Mutating a minibinder against a Lachnospiraceae DUF3969 family protein

The target was a DUF3969 family protein from Lachnospiraceae, or possibly one domain of it.

Target sequence: MKIENICFKTNEVDTKILLINIIGVLVAIKEKKMSIEEAEKFIFSPYFIQKVKESCDEEQLIDILERGCEIEDIESLLPDRLEYNVQILIDKTLNLLGLLEKKEEDFWI

Starting binder sequence: SWDQPPEEAAQEMIDSFGGDRAALLAYVQELHRRVKEKRAAKGRPSMFLDWNLEVTDIILSALGQ

Predicted structure:
């Protein structure tokens, strides 16, 4: 299933649902339950970032997605820093999630 | 940003080699080469790769390279 089918409602990104998915992917990478290649095919792609930009001006969200696309570079060049940098990105994503207004509707209805 | 300023990161890397100038130079030259190679192949902007080029350039300059 493509991430835009999960995180878009009537062609507009649901930022809270997207952030929850990003957190899940980052934790799965950290815990070695999802490969970086799989994460890139799912959510950390230039294609998906462009789709998000079309309906969302949240600079922090776009920055998080762009940094997610750099995780492979960290693994290949500075593997000893991979876990640290993934944790920083988790922390940034959680902080942004906490700053958003509460969603008044159920996620799946 | 959660990224360090490149000058601060460069100093930390210098310090981590404990004054072993030859080991530092060898490590940084190889890292710089690999970052340039990966950046050339990437085909899109990368803040991480640009940051690493700046960090390694600072160190190489400090070593007289």
């Amino acid at each position: 299933m493509k991430i835009e089918n999960i995180c878009f409602k009537t062609n507009e990104v649901d930022t809270k649902i997207l952030l929850i998915n990003i957190i899940g992917v980052l934790v799965a990478i950290k815990e070695k339950k999802m490969s970086i290649e799989e994460a890139e095919k799912f959510i950390f792609s230039p294609y998906f970032i462009q789709k998000v930009k079309e309906s969302c001006d949240e600079e922090q969200l776009i920055d998080i997605l762009e940094r997610g696309c750099e995780i492979e570079d960290i693994e290949s060049l500075l593997p000893d820093r991979l876990e640290y940098n993934v944790q920083i990105l988790i922390d940034k994503t959680l902080n942004l999630l906490g700053l958003l207004e509460k969603k008044e509707e159920d996620f799946w209805i | 940003s959660w990224d360090q300023p490149p000058e601060e990161a460069a100093q930390e890397m210098i310090d981590s080699f404990g004054g072993d100038r030859a080991a530092l130079l060898a490590y940084v030259q190889e890292l710089h080469r690999r970052v340039k190679e990966k950046r050339a192949a990437k085909g899109r902007p990368s803040m991480f790769l640009d940051w690493n080029l700046e960090v390694t350039d600072i160190i190489l300059s400090a070593l007289g390279q």

All structures and binding effects described here were computed rather than measured, so however plausible they look, they remain predictions.

The first step was K42Y, and the complex was likely no tighter or looser than with the starting design. In the binder's second helix, K42 had formed a salt bridge with target D73, whereas the tyrosine only brushed C69, E70 and D73. Elsewhere, binder Q4 and E12 picked up target R81 and binder L31 reached L77, while K38 lost its hydrogen bond to target S76. These changes may have balanced out. The starting design remained the running best.

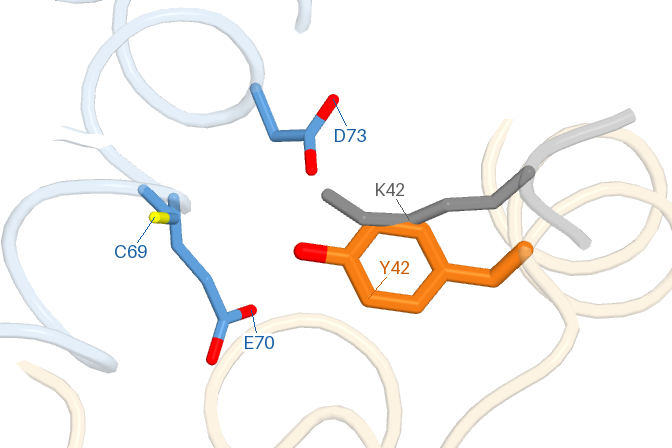
K42Y beside target C69, E70 and D73, with the old side chain in gray, the new one in orange and the target's residues in blue. These views use one predicted model apiece and draw its polar contacts as dashes; some don't hold up in repeat predictions, and the text doesn't count them.

Carrying V35P+S46A, the binder was predicted to bind less well than the running best. Proline kept the valine's contact with target L77, but it lacks a backbone NH and probably strained the second helix. In the following loop, alanine could not make the serine's hydrogen bond to target E70. Either mutation could have been responsible, and neither was kept.

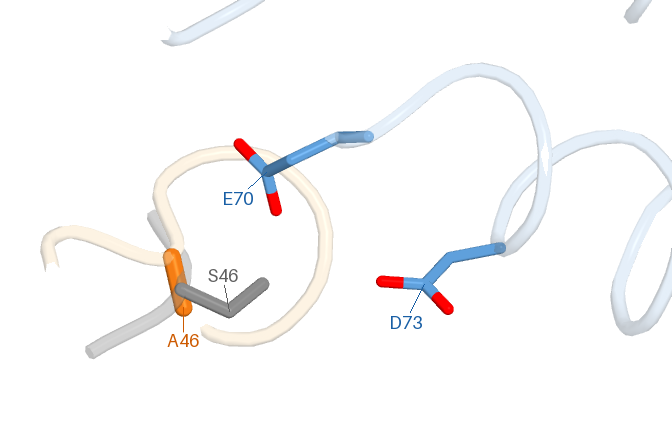
S46A with target E70 and D73.

For R44F+F48R, the predicted effect on binding was strongly unfavorable. Binder R44, in a loop, had rested against target P46. F48, in the third helix, had laid its ring against target E70, D73, I74 and L78 while its backbone hydrogen-bonded to E70. The variant could not be placed reliably on the target. Putting a charge into that partly hydrophobic site was a plausible cause, though the mutations were not separated.

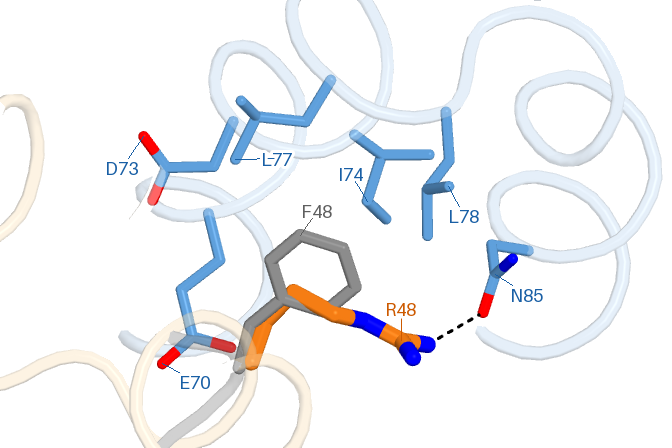
F48R with target E70, D73, I74, L77, L78 and N85.

The computed binding call for S1T was no change. The binder's N-terminal serine had made no consistent contact, while threonine, with its extra methyl group, settled against target Y84 and N85. A small contact at a presumably mobile chain end seemed to be worth little, and S1 stayed.

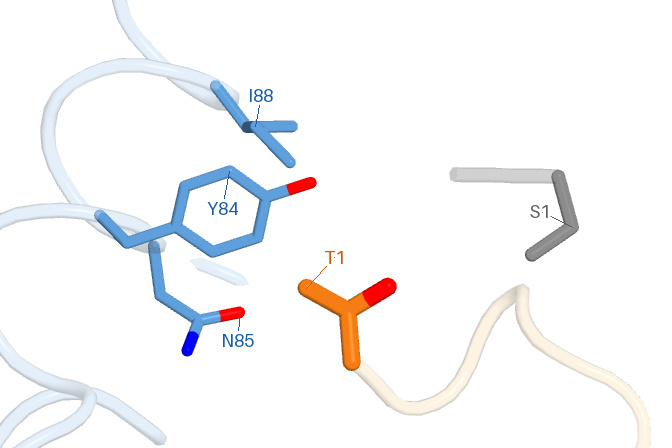
S1T near target Y84, N85 and I88, with the old binder laid onto the new pose.

Variant K38L also showed no clear change in predicted affinity. From the binder's second helix, the lysine had paired with target E72 and D73, hydrogen-bonded to S76 and leaned on D73 and L77. Leucine offered only nonpolar contact with S76 and L77, and binder S46 switched its hydrogen bond from target E70 to D73. Exposed salt bridges often yield little net energy, which may explain the tolerance. The lysine was retained.

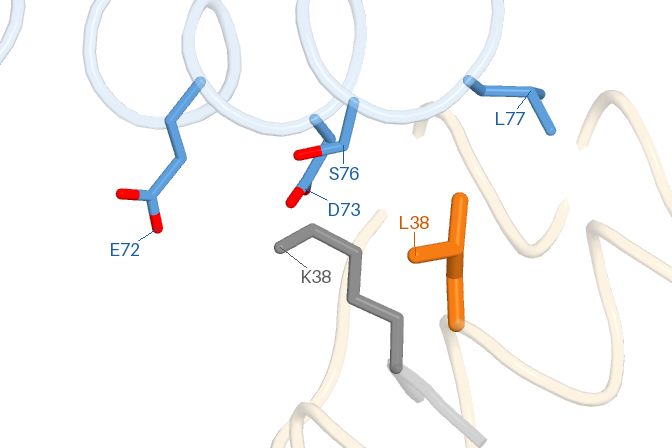
K38L with target E72, D73, S76 and L77.

With F48R+N52W, the complex was likely far looser than with the running best. Arginine again displaced the binder's well-seated phenylalanine, and a turn along the third helix, a bulky tryptophan replaced an asparagine that had only grazed target L78. No dependable binding arrangement emerged. Having F48R in common with the earlier large loss made it the natural suspect, although crowding by tryptophan could have contributed.

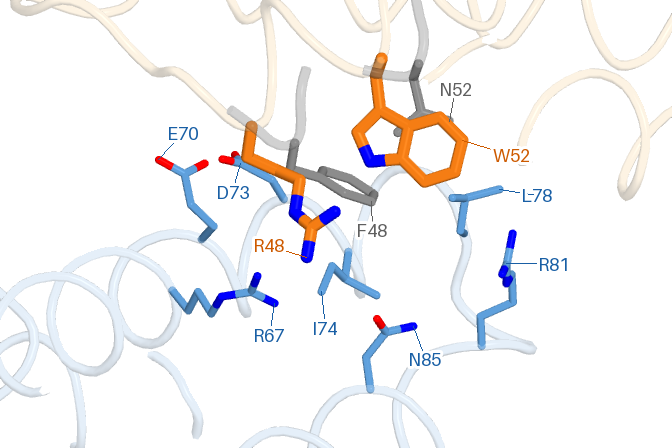
F48R+N52W with target R67, E70, D73, I74, L78, R81 and N85.

Carrying R34P, the binder was impaired in modelled binding. R34 had hydrogen-bonded to the backbone of target S76 and lain along L77. Proline lost the hydrogen bond and scarcely reached L77, and a new contact between binder M47 and target E66 did not compensate. The cost probably combined the missing long side chain with distortion of the second helix.

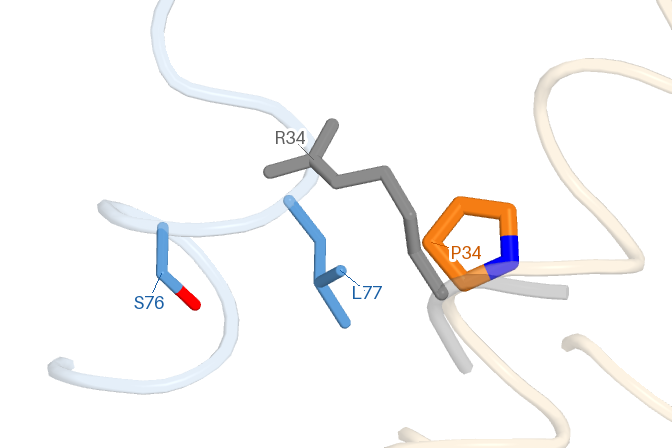
R34P with target S76 and L77.

L31A was evaluated next, and the prediction was strongly unfavorable. This leucine, in the binder's second helix, had sat against target L78, and with alanine there was no trustworthy placement of the binder. So large an effect from trimming a single side chain suggested that L31 was central to the hydrophobic contact, and perhaps also supported the binder's own fold.

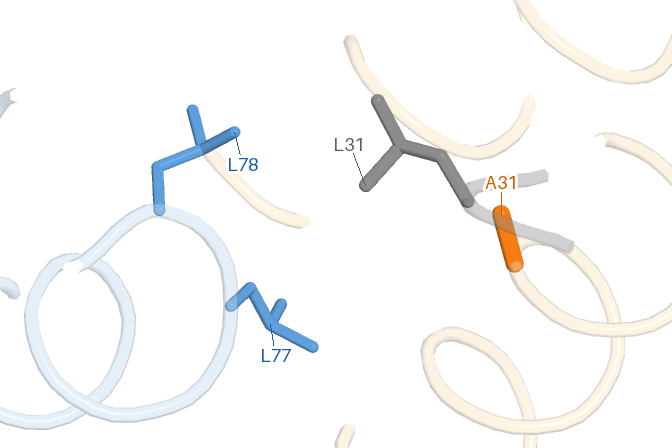
L31A with target L77 and L78.

The predicted call for K42R+F48M was a loss. Arginine preserved the lysine's salt bridge with target D73. Methionine kept the backbone hydrogen bond to E70 and the contacts with E70, D73 and I74, but no longer engaged target L78. The contacts therefore pointed toward position 48, where a flexible chain may fill the site less well than a ring, without clearing K42R.

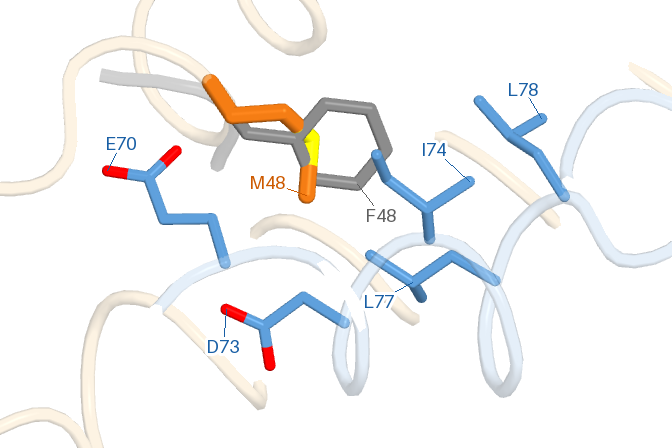
F48M with target E70, D73, I74, L77 and L78.

Variant V35M gave a gain in predicted affinity. Both valine and methionine touched target L77, and binder K38 lost its hydrogen bond to S76, so the contacts did not explain the gain. Methionine suits a helix better than beta-branched valine does, and its length may have allowed a better local fit. The V35M design became the running best.

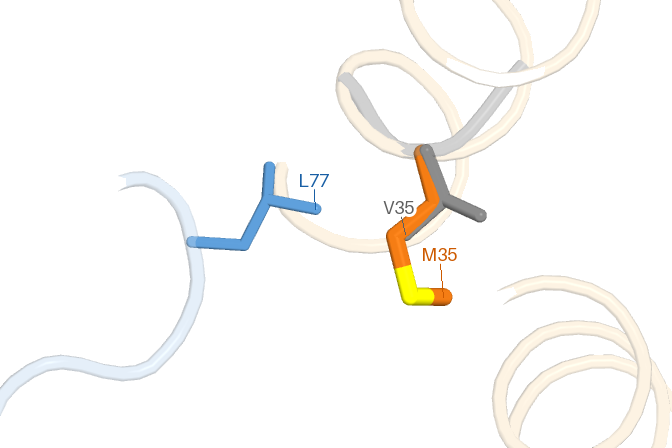
V35M beside target L77.

The complex formed with M47V+F48L was likely far looser than with the new running best. At the start of the binder's third helix, M47 had hydrogen-bonded through its backbone to target E70, whereas valine was left with only a glancing contact. Leucine at 48 kept its own backbone bond and touched E70, D73 and I74 but, like methionine, missed L78. Weakening these neighbors together may have unseated the end of the helix, and the return of binder K38's bond to target S76 did not rescue it.

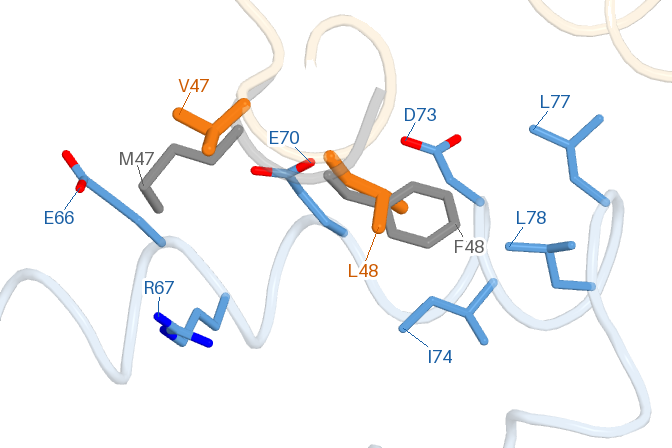
M47V+F48L with target E66, R67, E70, D73, I74, L77 and L78.

Carrying W2M+M35L, the binder was expected to bind more weakly. In its N-terminal loop, W2 had covered target R67 and I74, while methionine merely skimmed R67 and E70. Leucine at 35 also made less contact with target L77 than methionine had. A flat aromatic ring stacks well against arginine, so its removal may have mattered, but the loss could not be assigned to either mutation.

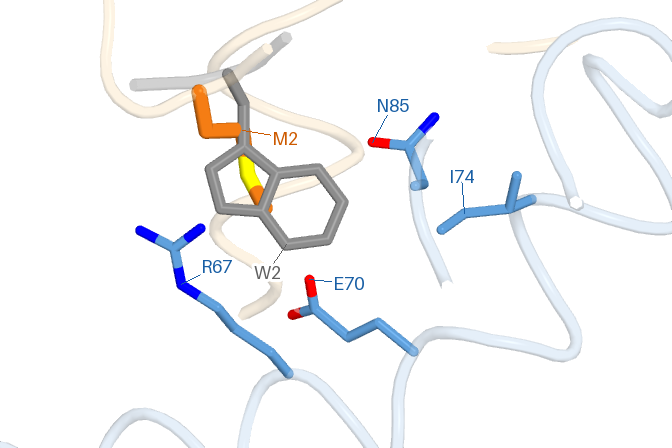
W2M with target R67, E70, I74 and N85.

For W2F+F48I, the computed effect was strongly unfavorable, and the binder's position on the target became uncertain. Phenylalanine kept a ring, though a smaller one, where W2 had met target R67 and I74. Isoleucine put a short, branched side chain where F48 had reached target L78. The result fitted the earlier losses involving position 48, although W2F may have added to it.

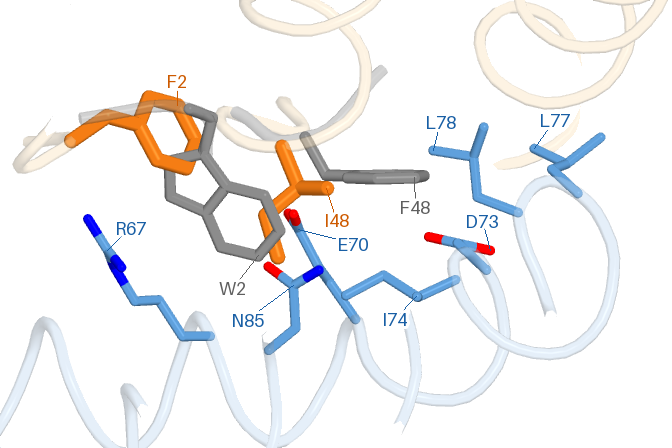
W2F+F48I with target R67, E70, D73, I74, L77, L78 and N85.

The predicted binding call for H32N was a loss. Neither residue at this position in the binder's second helix made a lasting contact with the target, so the interface offered no explanation. Asparagine is a relatively poor helix former, and it may have unsettled the segment that presents L31, R34 and M35. The histidine stayed.

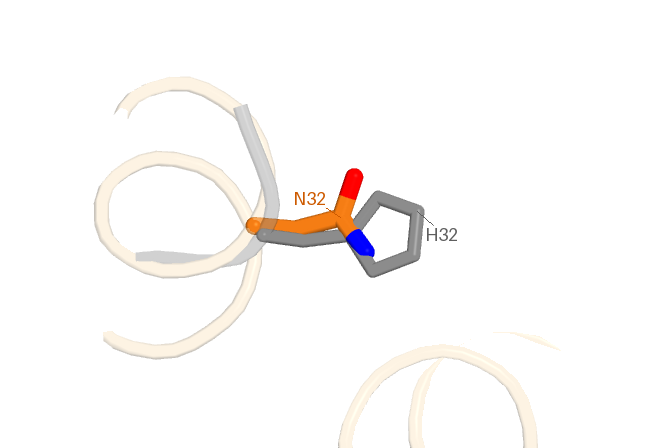
H32N, with no target residue close enough to be drawn.

Variant W2Y+N52L showed a gain in modelled affinity. Tyrosine kept a ring against target R67, gave up I74 and added a hydrogen bond to E70. Leucine at 52 turned the asparagine's marginal contact with target L78 into hydrophobic contact with L77 and L78. Around them, binder Q4 and E12 engaged target R81, L31 shifted from L78 to L77, and M35 came off L77. Both mutations made chemical sense, and neither could be credited alone. They joined V35M in the running best.

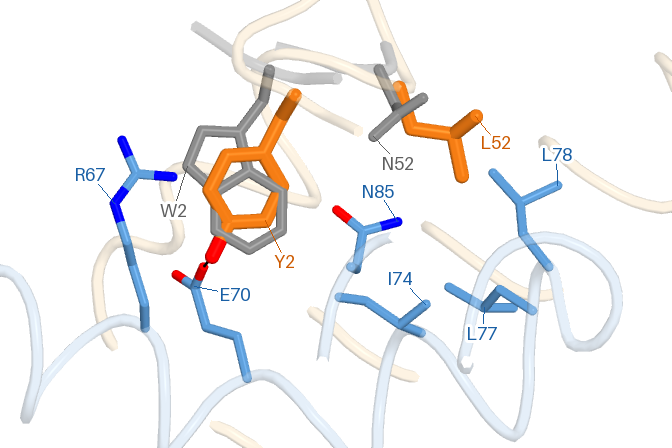
W2Y+N52L with target R67, E70, I74, L77, L78 and N85.

With R44W, the complex was likely about as tight as with the running best. Tryptophan lay against target P46 just as the arginine had, so this binder loop position seemed to need no particular charge. Its tolerance of a ring also added to the suspicion that F48R had driven the earlier loss with R44F+F48R. R44 was retained.

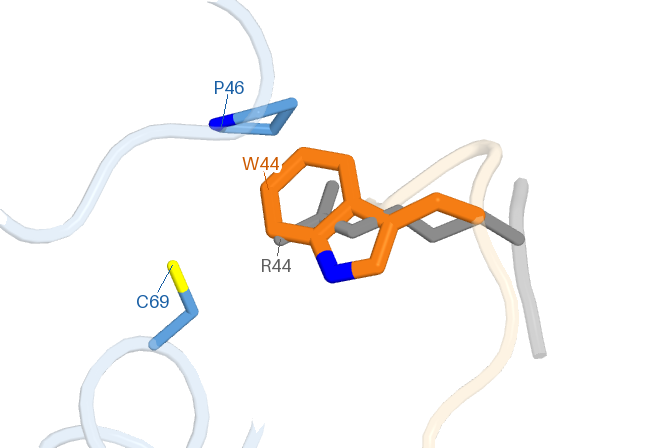
R44W with target P46 and C69.

Carrying F48K, the binder was severely impaired in predicted binding. Lysine kept the backbone hydrogen bond to target E70, still touched E70 and I74, and found a hydrogen bond to N85, but it lost the ring's contacts with D73, L77 and L78. Binder S46 also gained a bond to target D73. This step isolated position 48, and it suggested that new polar bonds could not replace the ring's nonpolar surface, despite the acidic residues nearby.

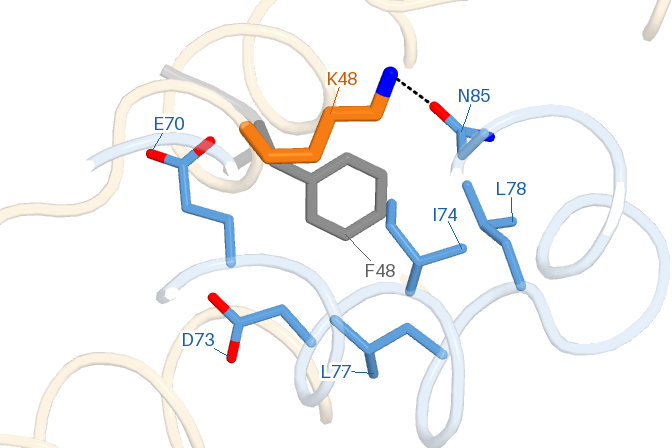
F48K with target E70, D73, I74, L77, L78 and N85.

The prediction for Q4M+K38L was unfavorable. In the binder's N-terminal loop, methionine gave up the glutamine's hydrogen bond to target R81. Leucine at 38 stayed against target D73 and L77 but lost the lysine's salt bridges to E72 and D73 and its bond to S76. Since K38L alone had been neutral, Q4M was the likelier cause, though that comparison came from an earlier version of the binder.

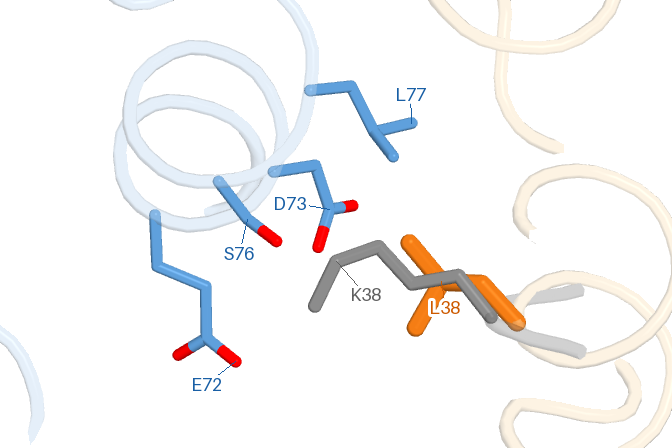
K38L with target E72, D73, S76 and L77.

The computed binding call for Q4E+M47K was a gain. Glutamate turned the hydrogen bond with target R81 into a salt bridge. Lysine at 47 kept the backbone bond to E70 and formed a salt bridge with target D63, although it also came close to the like charge of R67. Some nonpolar contact was lost, between binder K42, F48 and W51 and target D73, L77 and L78 respectively. Better charge pairing probably outweighed these costs, with each mutation's share unknown, and both were kept.

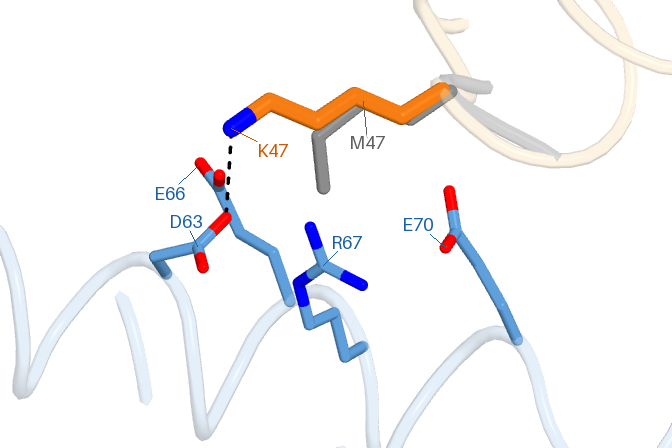
M47K with target D63, E66, R67 and E70.

That design, carrying W2Y+Q4E+V35M+M47K+N52L, was the best overall. It was predicted to bind far better than the starting design, and its interface was modelled with confidence.

Final binder sequence: SYDEPPEEAAQEMIDSFGGDRAALLAYVQELHRRMKEKRAAKGRPSKFLDWLLEVTDIILSALGQ

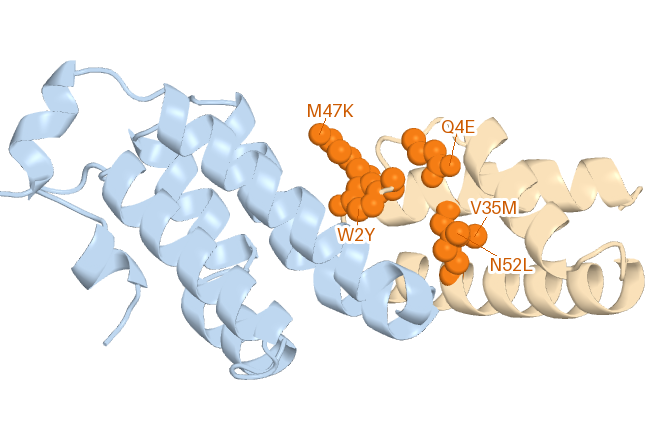
The whole final complex, with the target in pale blue, the binder in pale orange and the side chains that differ from the start as orange spheres.

For this target, the predictions favor a hydrophobic center built over its I74, L77 and L78. On the binder, that means phenylalanine at 48 and leucine at 31, joined in the best design by leucine at 52. Every variant that replaced F48 fared worse, whether the substitute was charged or aliphatic, although only lysine was tried alone. Methionine is favored over valine at 35, even though it made no direct contact in the final model.

Around that center, the predictions favor polar partners matched to the target's charges. Acidic binder residues at 3, 4 and 12 suit the basic side, with D3 meeting target R67 and K92, and E4 and E12 meeting R81. Tyrosine at 2 can lie against target R67 and I74 while hydrogen-bonding to E70. On the acidic side, binder K47 pairs with D63, and S46 and the backbone at 47 and 48 hold target E70, while R34 secures target S76. Binder K38 and K42 complement target E72 and D73, but each could be replaced alone at little predicted cost, as could S1 and R44. The changes to avoid are replacing the ring at 48, shrinking L31, and putting proline or other poor helix formers into the second helix, even at a position that does not touch the target.